# Fitting a nanobody to the strands and acidic loops of a DUF1508 protein

This site on a DUF1508 domain-containing protein from Larkinella sets aromatic and aliphatic side chains on β-strands beside loops bearing carboxylates. A binder must cover the greasy surface without stranding those charges away from water or a partner. All structures and binding effects here come from computer prediction, not laboratory measurement.

Target sequence: MYFIIEEAKSPSHYQVRLMTEKHQPLMNSELLSSKDACHRCIRMVKRAAAHTDNFIRWDIDKHCFNLHYGDDSQMIGAIKYKSAADRDEAINTSRLAIIEAPVEDYTTSMRQAA

Starting nanobody: EVKLVESGGGLVQPGGSLRLSCAASGSIYPLARMGWYRQTPGKQRDLVADINLVGSTNYGDSVKGRFTISRDNTKNTVYLQMNSLKPEDTAVYYCYGKASPEVQYWGQGTQVTVSS

Co-folded model of the target and the binder:
């Protein structure tokens, strides 16, 4: 599991994605105004993941979860689970992996510097 | 498109109670923050109460202890229980919701009148 920082389609905006080992988005951030905001988002997400109450379940059509990481902020779940049990298992297995997840910067300036 | 739909306002005697409800439609997951502001003519909107996804609350000083905010994330709905109502509570009450720090929505407002 790993975080990526990338440029959003909206100009001068960024997004944080939390990726699975299969390179699929598990969770996505809101649009963020800077790379510094992305790094703050990641730090807050890692801190929030330590507490199960921050995982917010929703059940429209499929079973999903979000992660509340700031007073007005959450990561939006991108994986739709076929059952509540599968969704709850995903919460349990993801919690510690999020805390340890590394960060990869996919922005144009970082890719050009490589 | 997110829309906030308020209900529960009306006329009540001093010392009475009302319960406001506000449902967020057009969002498939719960909003990060929901709550109420109130406004009297010629004044700015004042915070009444709000609540985040995990139940952390803020109250305006004049309503603390008399009003209780709660939410049901499965219904994307916020509730305001208003007890021990006073004439000073007379105002238009606006539901608001935040999807993120920069994205917020407002309801149309519901009148609450506390009068003998």
């Amino acid at each position: 599991m790993y975080f990526i920082i990338e440029e959003a389609k909206s100009p001068s905006h960024y997004q944080v994605r939390l990726m699975t080992e299969k390179h699929q988005p598990l969770m996505n951030s809101e649009l963020l105004s800077s790379k510094d905001a992305c790094h703050r988002c990641i730090r807050m997400v890692k801190r929030a993941a330590a507490h199960t109450d921050n995982f917010i379940r929703w059940d429209i059509d499929k079973h999903c979860f979000n992660l509340h990481y700031g007073d007005d902020s959450q990561m939006i779940g991108a994986i739709k689970y076929k059952s509540a049990a599968d969704r709850d298992e995903a919460i349990n297995t993801s919690r510690l992996a999020i805390i340890e997840a590394p960060v990869e910067d996919y922005t144009t300036s970082m890719r050009q510097a490589a | 498109e997110v829309k906030l739909v308020e209900s529960g306002g009306g006329l009540v005697q001093p010392g009475g109670s009302l319960r406001l409800s506000c449902a967020a439609s057009g969002s498939i997951y719960p909003l990060a923050r929901m709550g109420w502001y109130r406004q009297t003519p010629g004044k700015q909107r004042d915070l009444v109460a709000d609540i985040n996804l995990v139940g952390s609350t803020n109250y305006g000083d004049s309503v603390k202890g008399r009003f209780t905010i709660s939410r049901d994330n499965t219904k994307n709905t916020v509730y305001l229980q208003m007890n021990s109502l006073k004439p000073e509570d007379t105002a238009v009450y606006y539901c608001y919701g935040k999807a993120s720090p920069e994205v917020q929505y407002w309801g149309q407002g519901t009148q609450v009148t506390v009068s003998s």

Residues are numbered sequentially along each chain, without an antibody numbering scheme. Each variant is built on and compared with the template, the best design so far.

Initially, the binder's CDR1 loop runs from the target's Trp58, Ile76 and Gln74 to its Asp72. CDR2 covers the target's Ile56 and His68, and CDR3 meets its Asp72 and Glu30.

## Where CDR1 and CDR2 meet the target

The first variant combines Leu31 to Phe and Arg33 to Ser in CDR1, and is classified as strongly affinity-reducing in the prediction. The template's Leu31 only grazes the target's Gln74, while Arg33 forms a salt bridge with the target's Asp72. Serine cannot supply that charge and phenylalanine adds bulk, but the variant has no reliable modelled placement, and either replacement could be responsible.

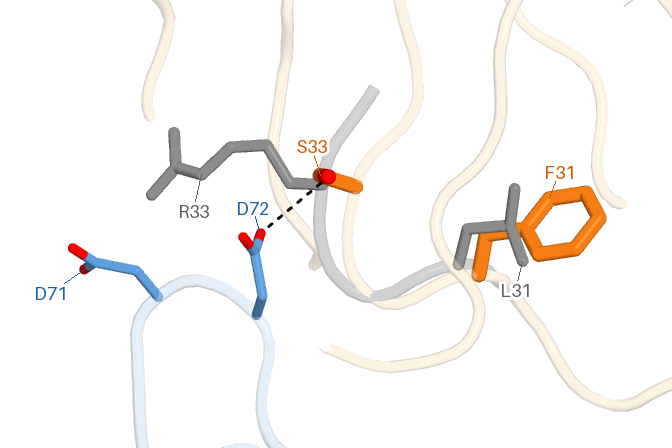
Arg33 to Ser and Leu31 to Phe near the target's Asp71 and Asp72, with old side chains gray, new ones orange and target residues blue. Each close-up shows one of several predicted models, with close polar atoms joined by dashes; the text goes by what most predictions agree on, which may be fewer bonds.

The Leu53 to Lys change in CDR2 is predicted to hurt binding severely. Leucine nestles against the target's Ile56, His68 and Gln74, whereas the lysine variant finds no dependable docking position. Burying a charge on this uncharged patch is probably costly.

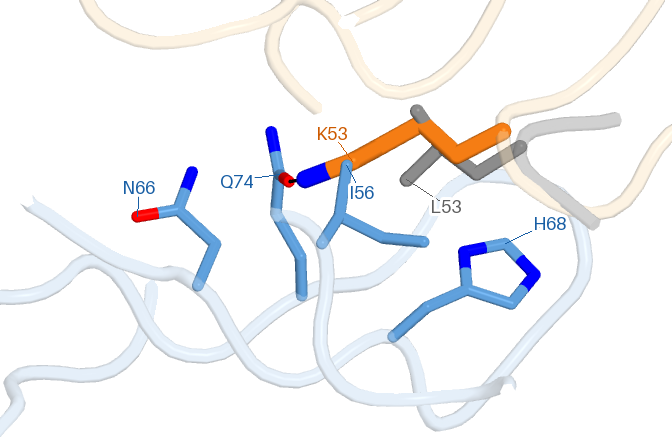
Leu53 to Lys beside the target's Ile56, Asn66, His68 and Gln74.

Next door, the Val54 to Ile variant is expected to bind about as well as the template. Both side chains rest against the target's His68, and the extra carbon finds no new partner. The template keeps valine.

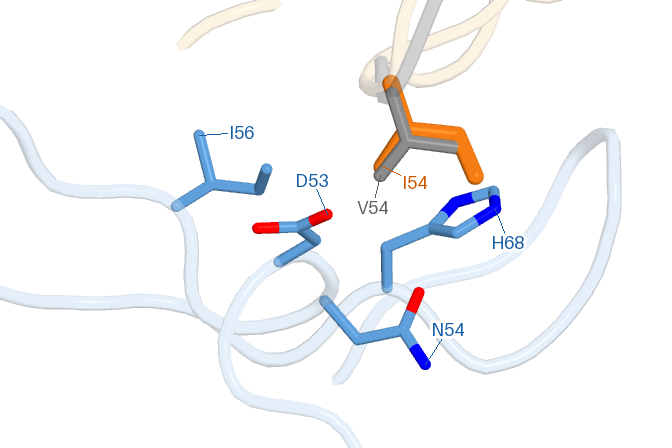
Val54 to Ile near the target's Asp53, Asn54, Ile56 and His68.

With Ala32 to Asn in CDR1, the binder is predicted to underperform the template. Alanine simply touches the target's Asp72. Asparagine spreads across Asp72, Ser73 and Gln74, hydrogen bonding to Gln74 and to the backbone of the other two, while the binder's Pro30 reaches the target's Ile56. The richer contacts do not explain the decline, though an amide must shed water to make such bonds and may not recover the cost.

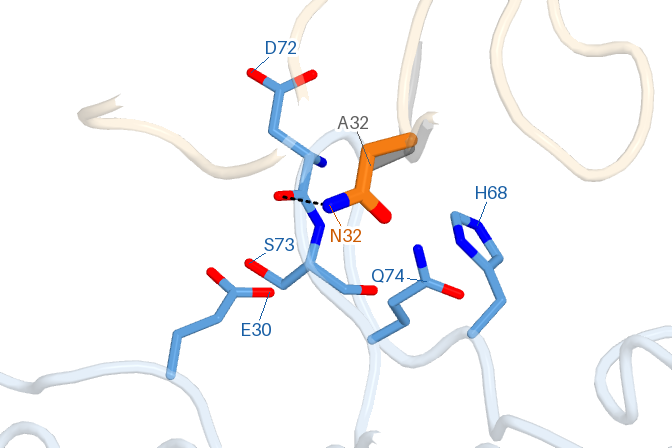
Ala32 to Asn beside the target's Asp72, Ser73 and Gln74.

Pairing Leu53 to Phe with Ala99 to Tyr in CDR3 makes the modelled grip far looser than before. The complex is too uncertain to read. A ring might crowd leucine's place among the target's Ile56, His68 and Gln74, or the spot where alanine brushes its Asp72.

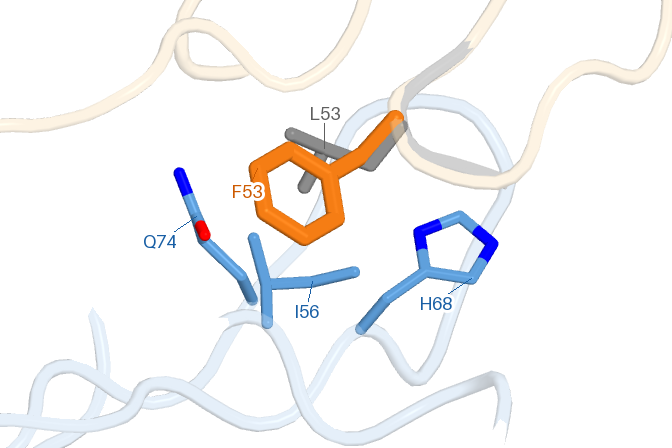
Leu53 to Phe, laid onto the template's pose, with the target's Ile56, His68 and Gln74.

## The surfaces around the target's His68 and Trp58

Under Asn52 to Thr in CDR2, interaction with the target is predicted to be disfavoured. Asparagine lightly touches the target's His68 and Asp71, and threonine keeps only the faint Asp71 contact. A shorter, branched side chain may suit this polar gap less well.

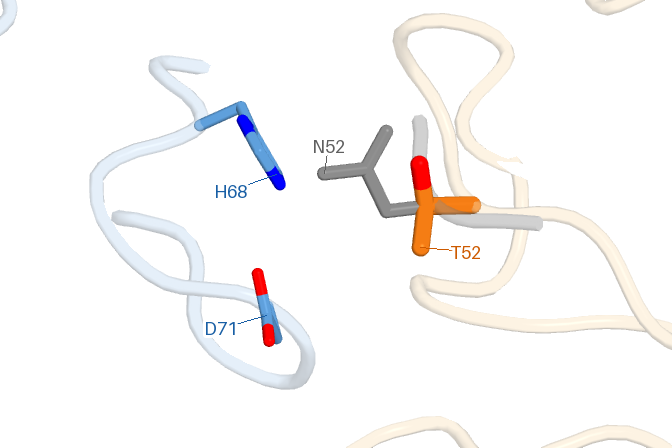
Asn52 to Thr near the target's His68 and Asp71.

The variant carrying Ile28 to Val in CDR1 and Pro101 to Trp in CDR3 falls in the affinity-reducing class, as computed. Valine still meets the target's Trp58, but tryptophan scarcely reaches the target's Asp72, against which proline sat closely. That weakened contact is a plausible cause, although neither replacement is tested alone.

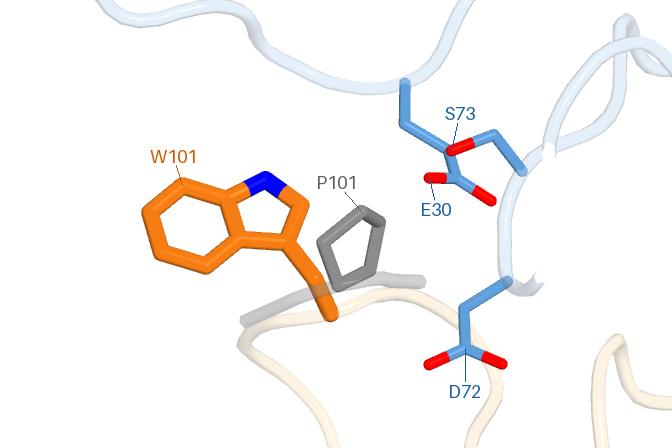
Pro101 to Trp near the target's Glu30, Asp72 and Ser73.

Together, Tyr29 to Asn in CDR1 and Asn52 to Met are predicted to hurt binding badly. Tyrosine spans the target's Trp58, Gln74 and Ile76, and asparagine loses Gln74. Methionine presses against the target's Asp71, offering a carboxylate little polar help, while the binder's Leu53 loses the target's His68 and Gln74. Both loops are disturbed, so the blame cannot be divided.

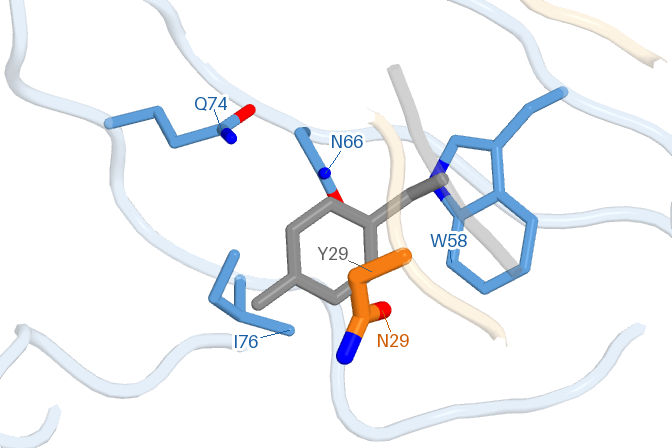
Tyr29 to Asn among the target's Trp58, Asn66, Gln74 and Ile76.

The Tyr29 to Leu variant is likely to bind less avidly than the template, according to the model. Leucine retains the target's Trp58 and Ile76 but not Gln74, and the binder's Pro101 picks up the target's Glu30. Hydrophobicity alone seems insufficient here: tyrosine's broad ring or its hydroxyl may matter.

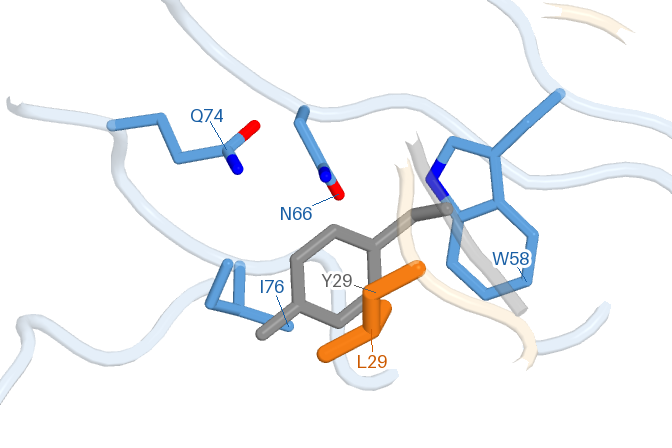
Tyr29 to Leu among the target's Trp58, Asn66, Gln74 and Ile76.

With Tyr29 to Phe and Asn52 to Tyr in place, the computed binding falls far below the template's. No trustworthy arrangement emerges. Phenylalanine removes only a hydroxyl, but the new tyrosine brings a large ring to where asparagine skims the target's His68 and Asp71. The pair therefore cannot tell us what that hydroxyl is worth.

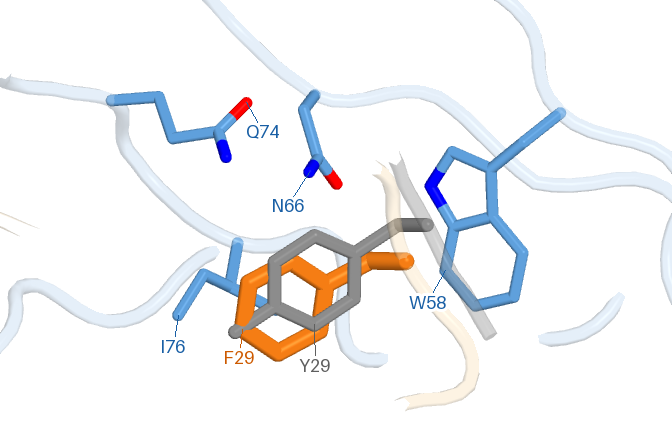
Tyr29 to Phe with the target's Trp58, Asn66, Gln74 and Ile76.

## The CDR3 margin and the central patch

The Gln104 to Glu variant's predicted grip is about the same as before. Neither form of this CDR3 residue makes lasting contact with the target, so the added charge probably faces solvent. Glutamine stays.

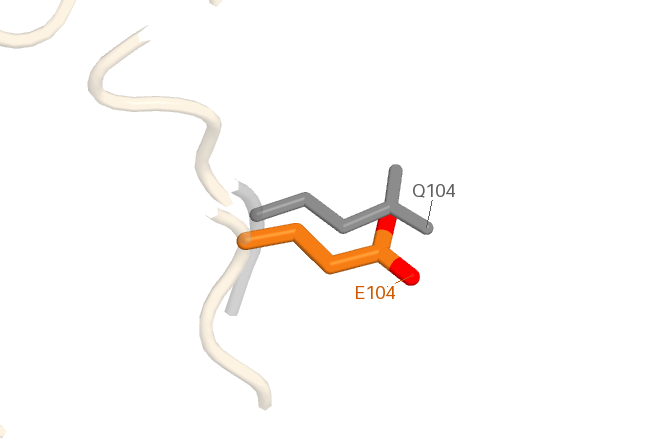
Gln104 to Glu, with no target residue close enough to draw.

Under Ile28 to Trp and Leu53 to Asn, interaction is expected to be heavily disfavoured, and the model cannot settle the binder in place. Tryptophan may be too bulky beside the target's Trp58, or asparagine too polar against its Ile56. The latter would echo the lysine result at position 53, but remains unproven.

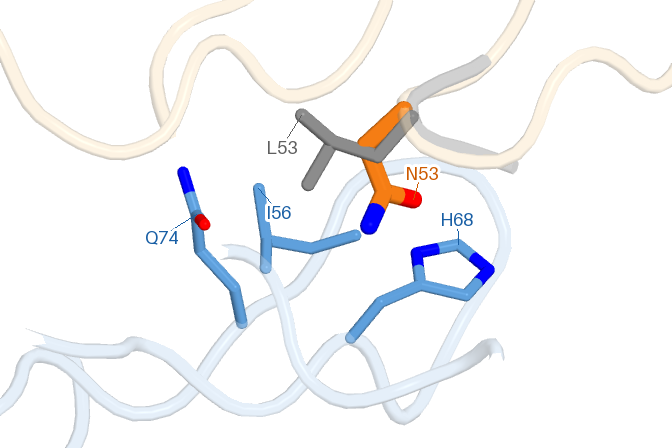
Leu53 to Asn, laid onto the template's pose, with the target's Ile56, His68 and Gln74.

## CDR1 and its neighbours along the target

Ala32 to Pro is classified by the prediction as sharply affinity-reducing. Proline keeps alanine's contact with the target's Asp72 and adds Gln74, while the binder's Tyr29 loses Gln74. Its ring restricts the backbone and may distort the loop. Taken with the asparagine variant, this suggests that position 32 wants something small.

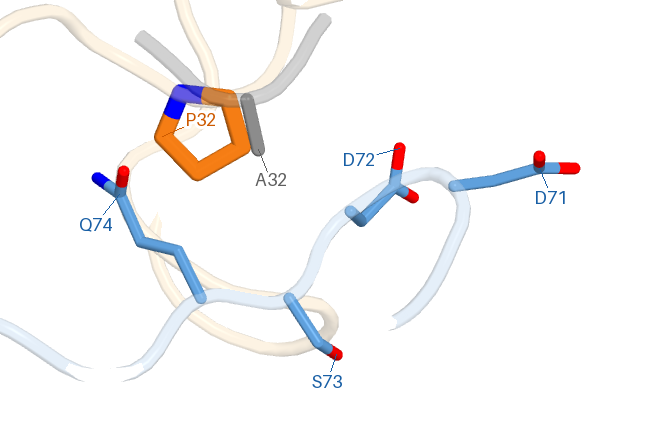
Ala32 to Pro beside the target's Asp71, Asp72, Ser73 and Gln74.

The Pro30 to Tyr change hurts predicted binding greatly. The backbone hydrogen bond to the target's Gln74 survives, and tyrosine adds contacts with its Ile56 and Trp58, although the binder's Tyr29 again leaves Gln74. These shifts hardly account for so large a drop. Proline may be holding CDR1 in a useful shape.

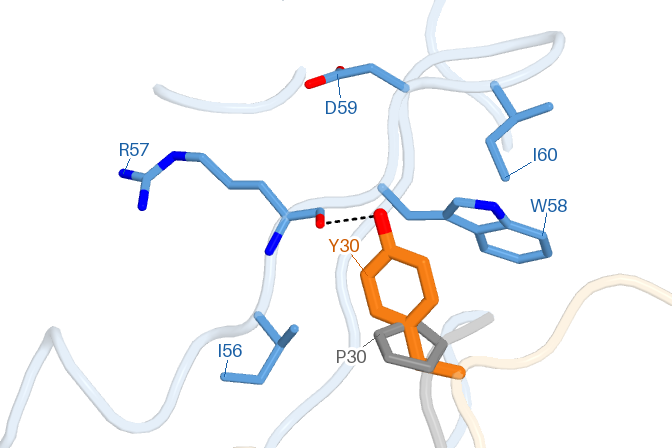
Pro30 to Tyr along the target's Ile56, Arg57, Trp58, Asp59 and Ile60.

The Arg33 to Lys variant is predicted to bind more avidly than the template. The salt bridge moves from the target's Asp72 to Asp71, against which lysine also rests. The binder's Lys98 already pairs with Asp72, so the gain may come from giving each aspartate its own positive partner. The binder's Pro30 also gains the target's Ile56, and Tyr29 loses Gln74, so losing that contact need not be harmful. This variant becomes the template.

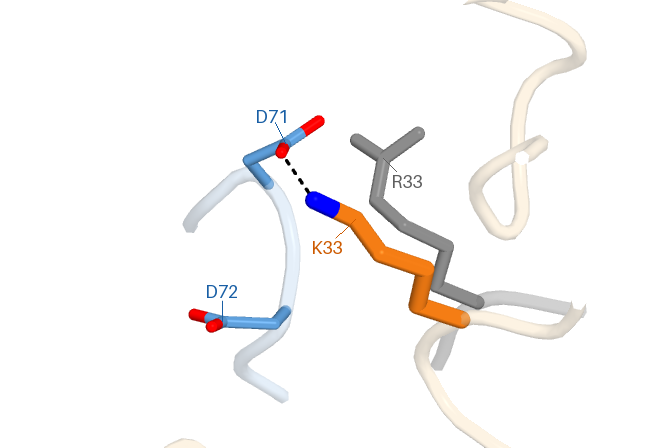
Arg33 to Lys beside the target's Asp71 and Asp72.

With Ile28 to Leu and Ser100 to Asn in place, the binder is expected to outbind this new template. Isoleucine here touches the target's Trp58 and Ile60, and leucine keeps only Trp58. In CDR3, asparagine lies against the target's Glu30, as serine does. The contacts do not explain the gain, and neither replacement can be credited separately. Both are carried forward.

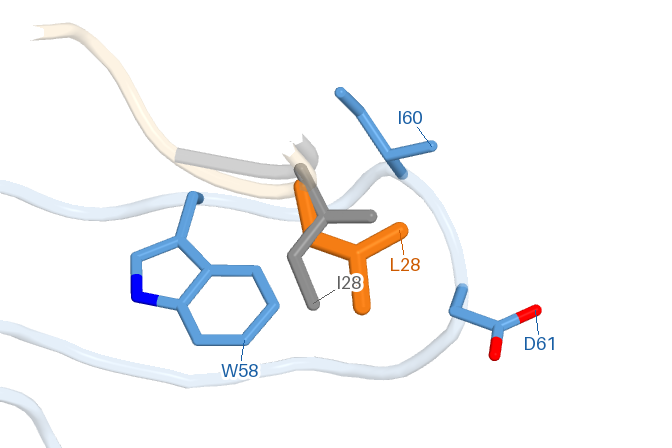
Ile28 to Leu near the target's Trp58, Ile60 and Asp61.

## The whole interface

The best design carries Ile28 to Leu, Arg33 to Lys and Ser100 to Asn. It is predicted to bind better than the starting nanobody, with a confidently modelled interface.

Final nanobody: EVKLVESGGGLVQPGGSLRLSCAASGSLYPLAKMGWYRQTPGKQRDLVADINLVGSTNYGDSVKGRFTISRDNTKNTVYLQMNSLKPEDTAVYYCYGKANPEVQYWGQGTQVTVSS

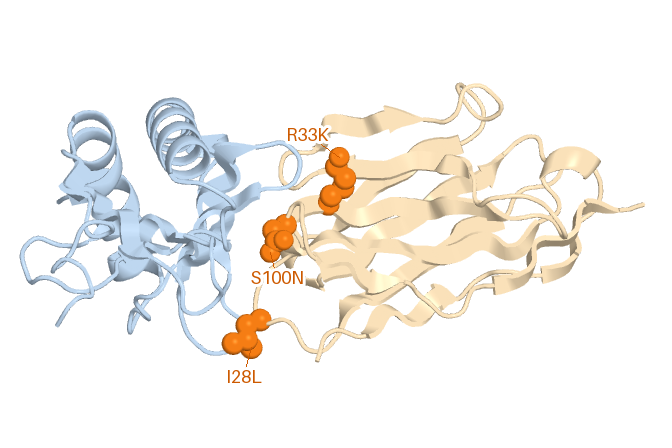
The final complex, with the target pale blue, the binder pale orange and the replaced side chains as orange spheres.

On the strands, the predictions favour an aliphatic binder residue at 28 against the target's Trp58, and Tyr29 across its Trp58 and Ile76. They favour Leu53 among the target's Ile56, His68 and Gln74, with valine or isoleucine at 54. The binder's Pro30 appears worth keeping, its backbone bonded to the target's Gln74, as does the small Ala32.

At the acidic loops, the favoured design pairs the binder's Lys33 with the target's Asp71, and Lys98 with Asp72. Its Asn52 hydrogen bonds to Asp71, Pro101 rests on Asp72, and polar Asn100 faces Glu30.

The predictions argue against a positive charge at binder position 53, larger side chains at 32, and giving up Tyr29, Pro30 or Asn52. Every variant that introduces an aromatic ring also fares worse, though most carry a second replacement. Added contacts alone are a poor guide here, and the models favour compact side chains with a positive partner for each of the two aspartates.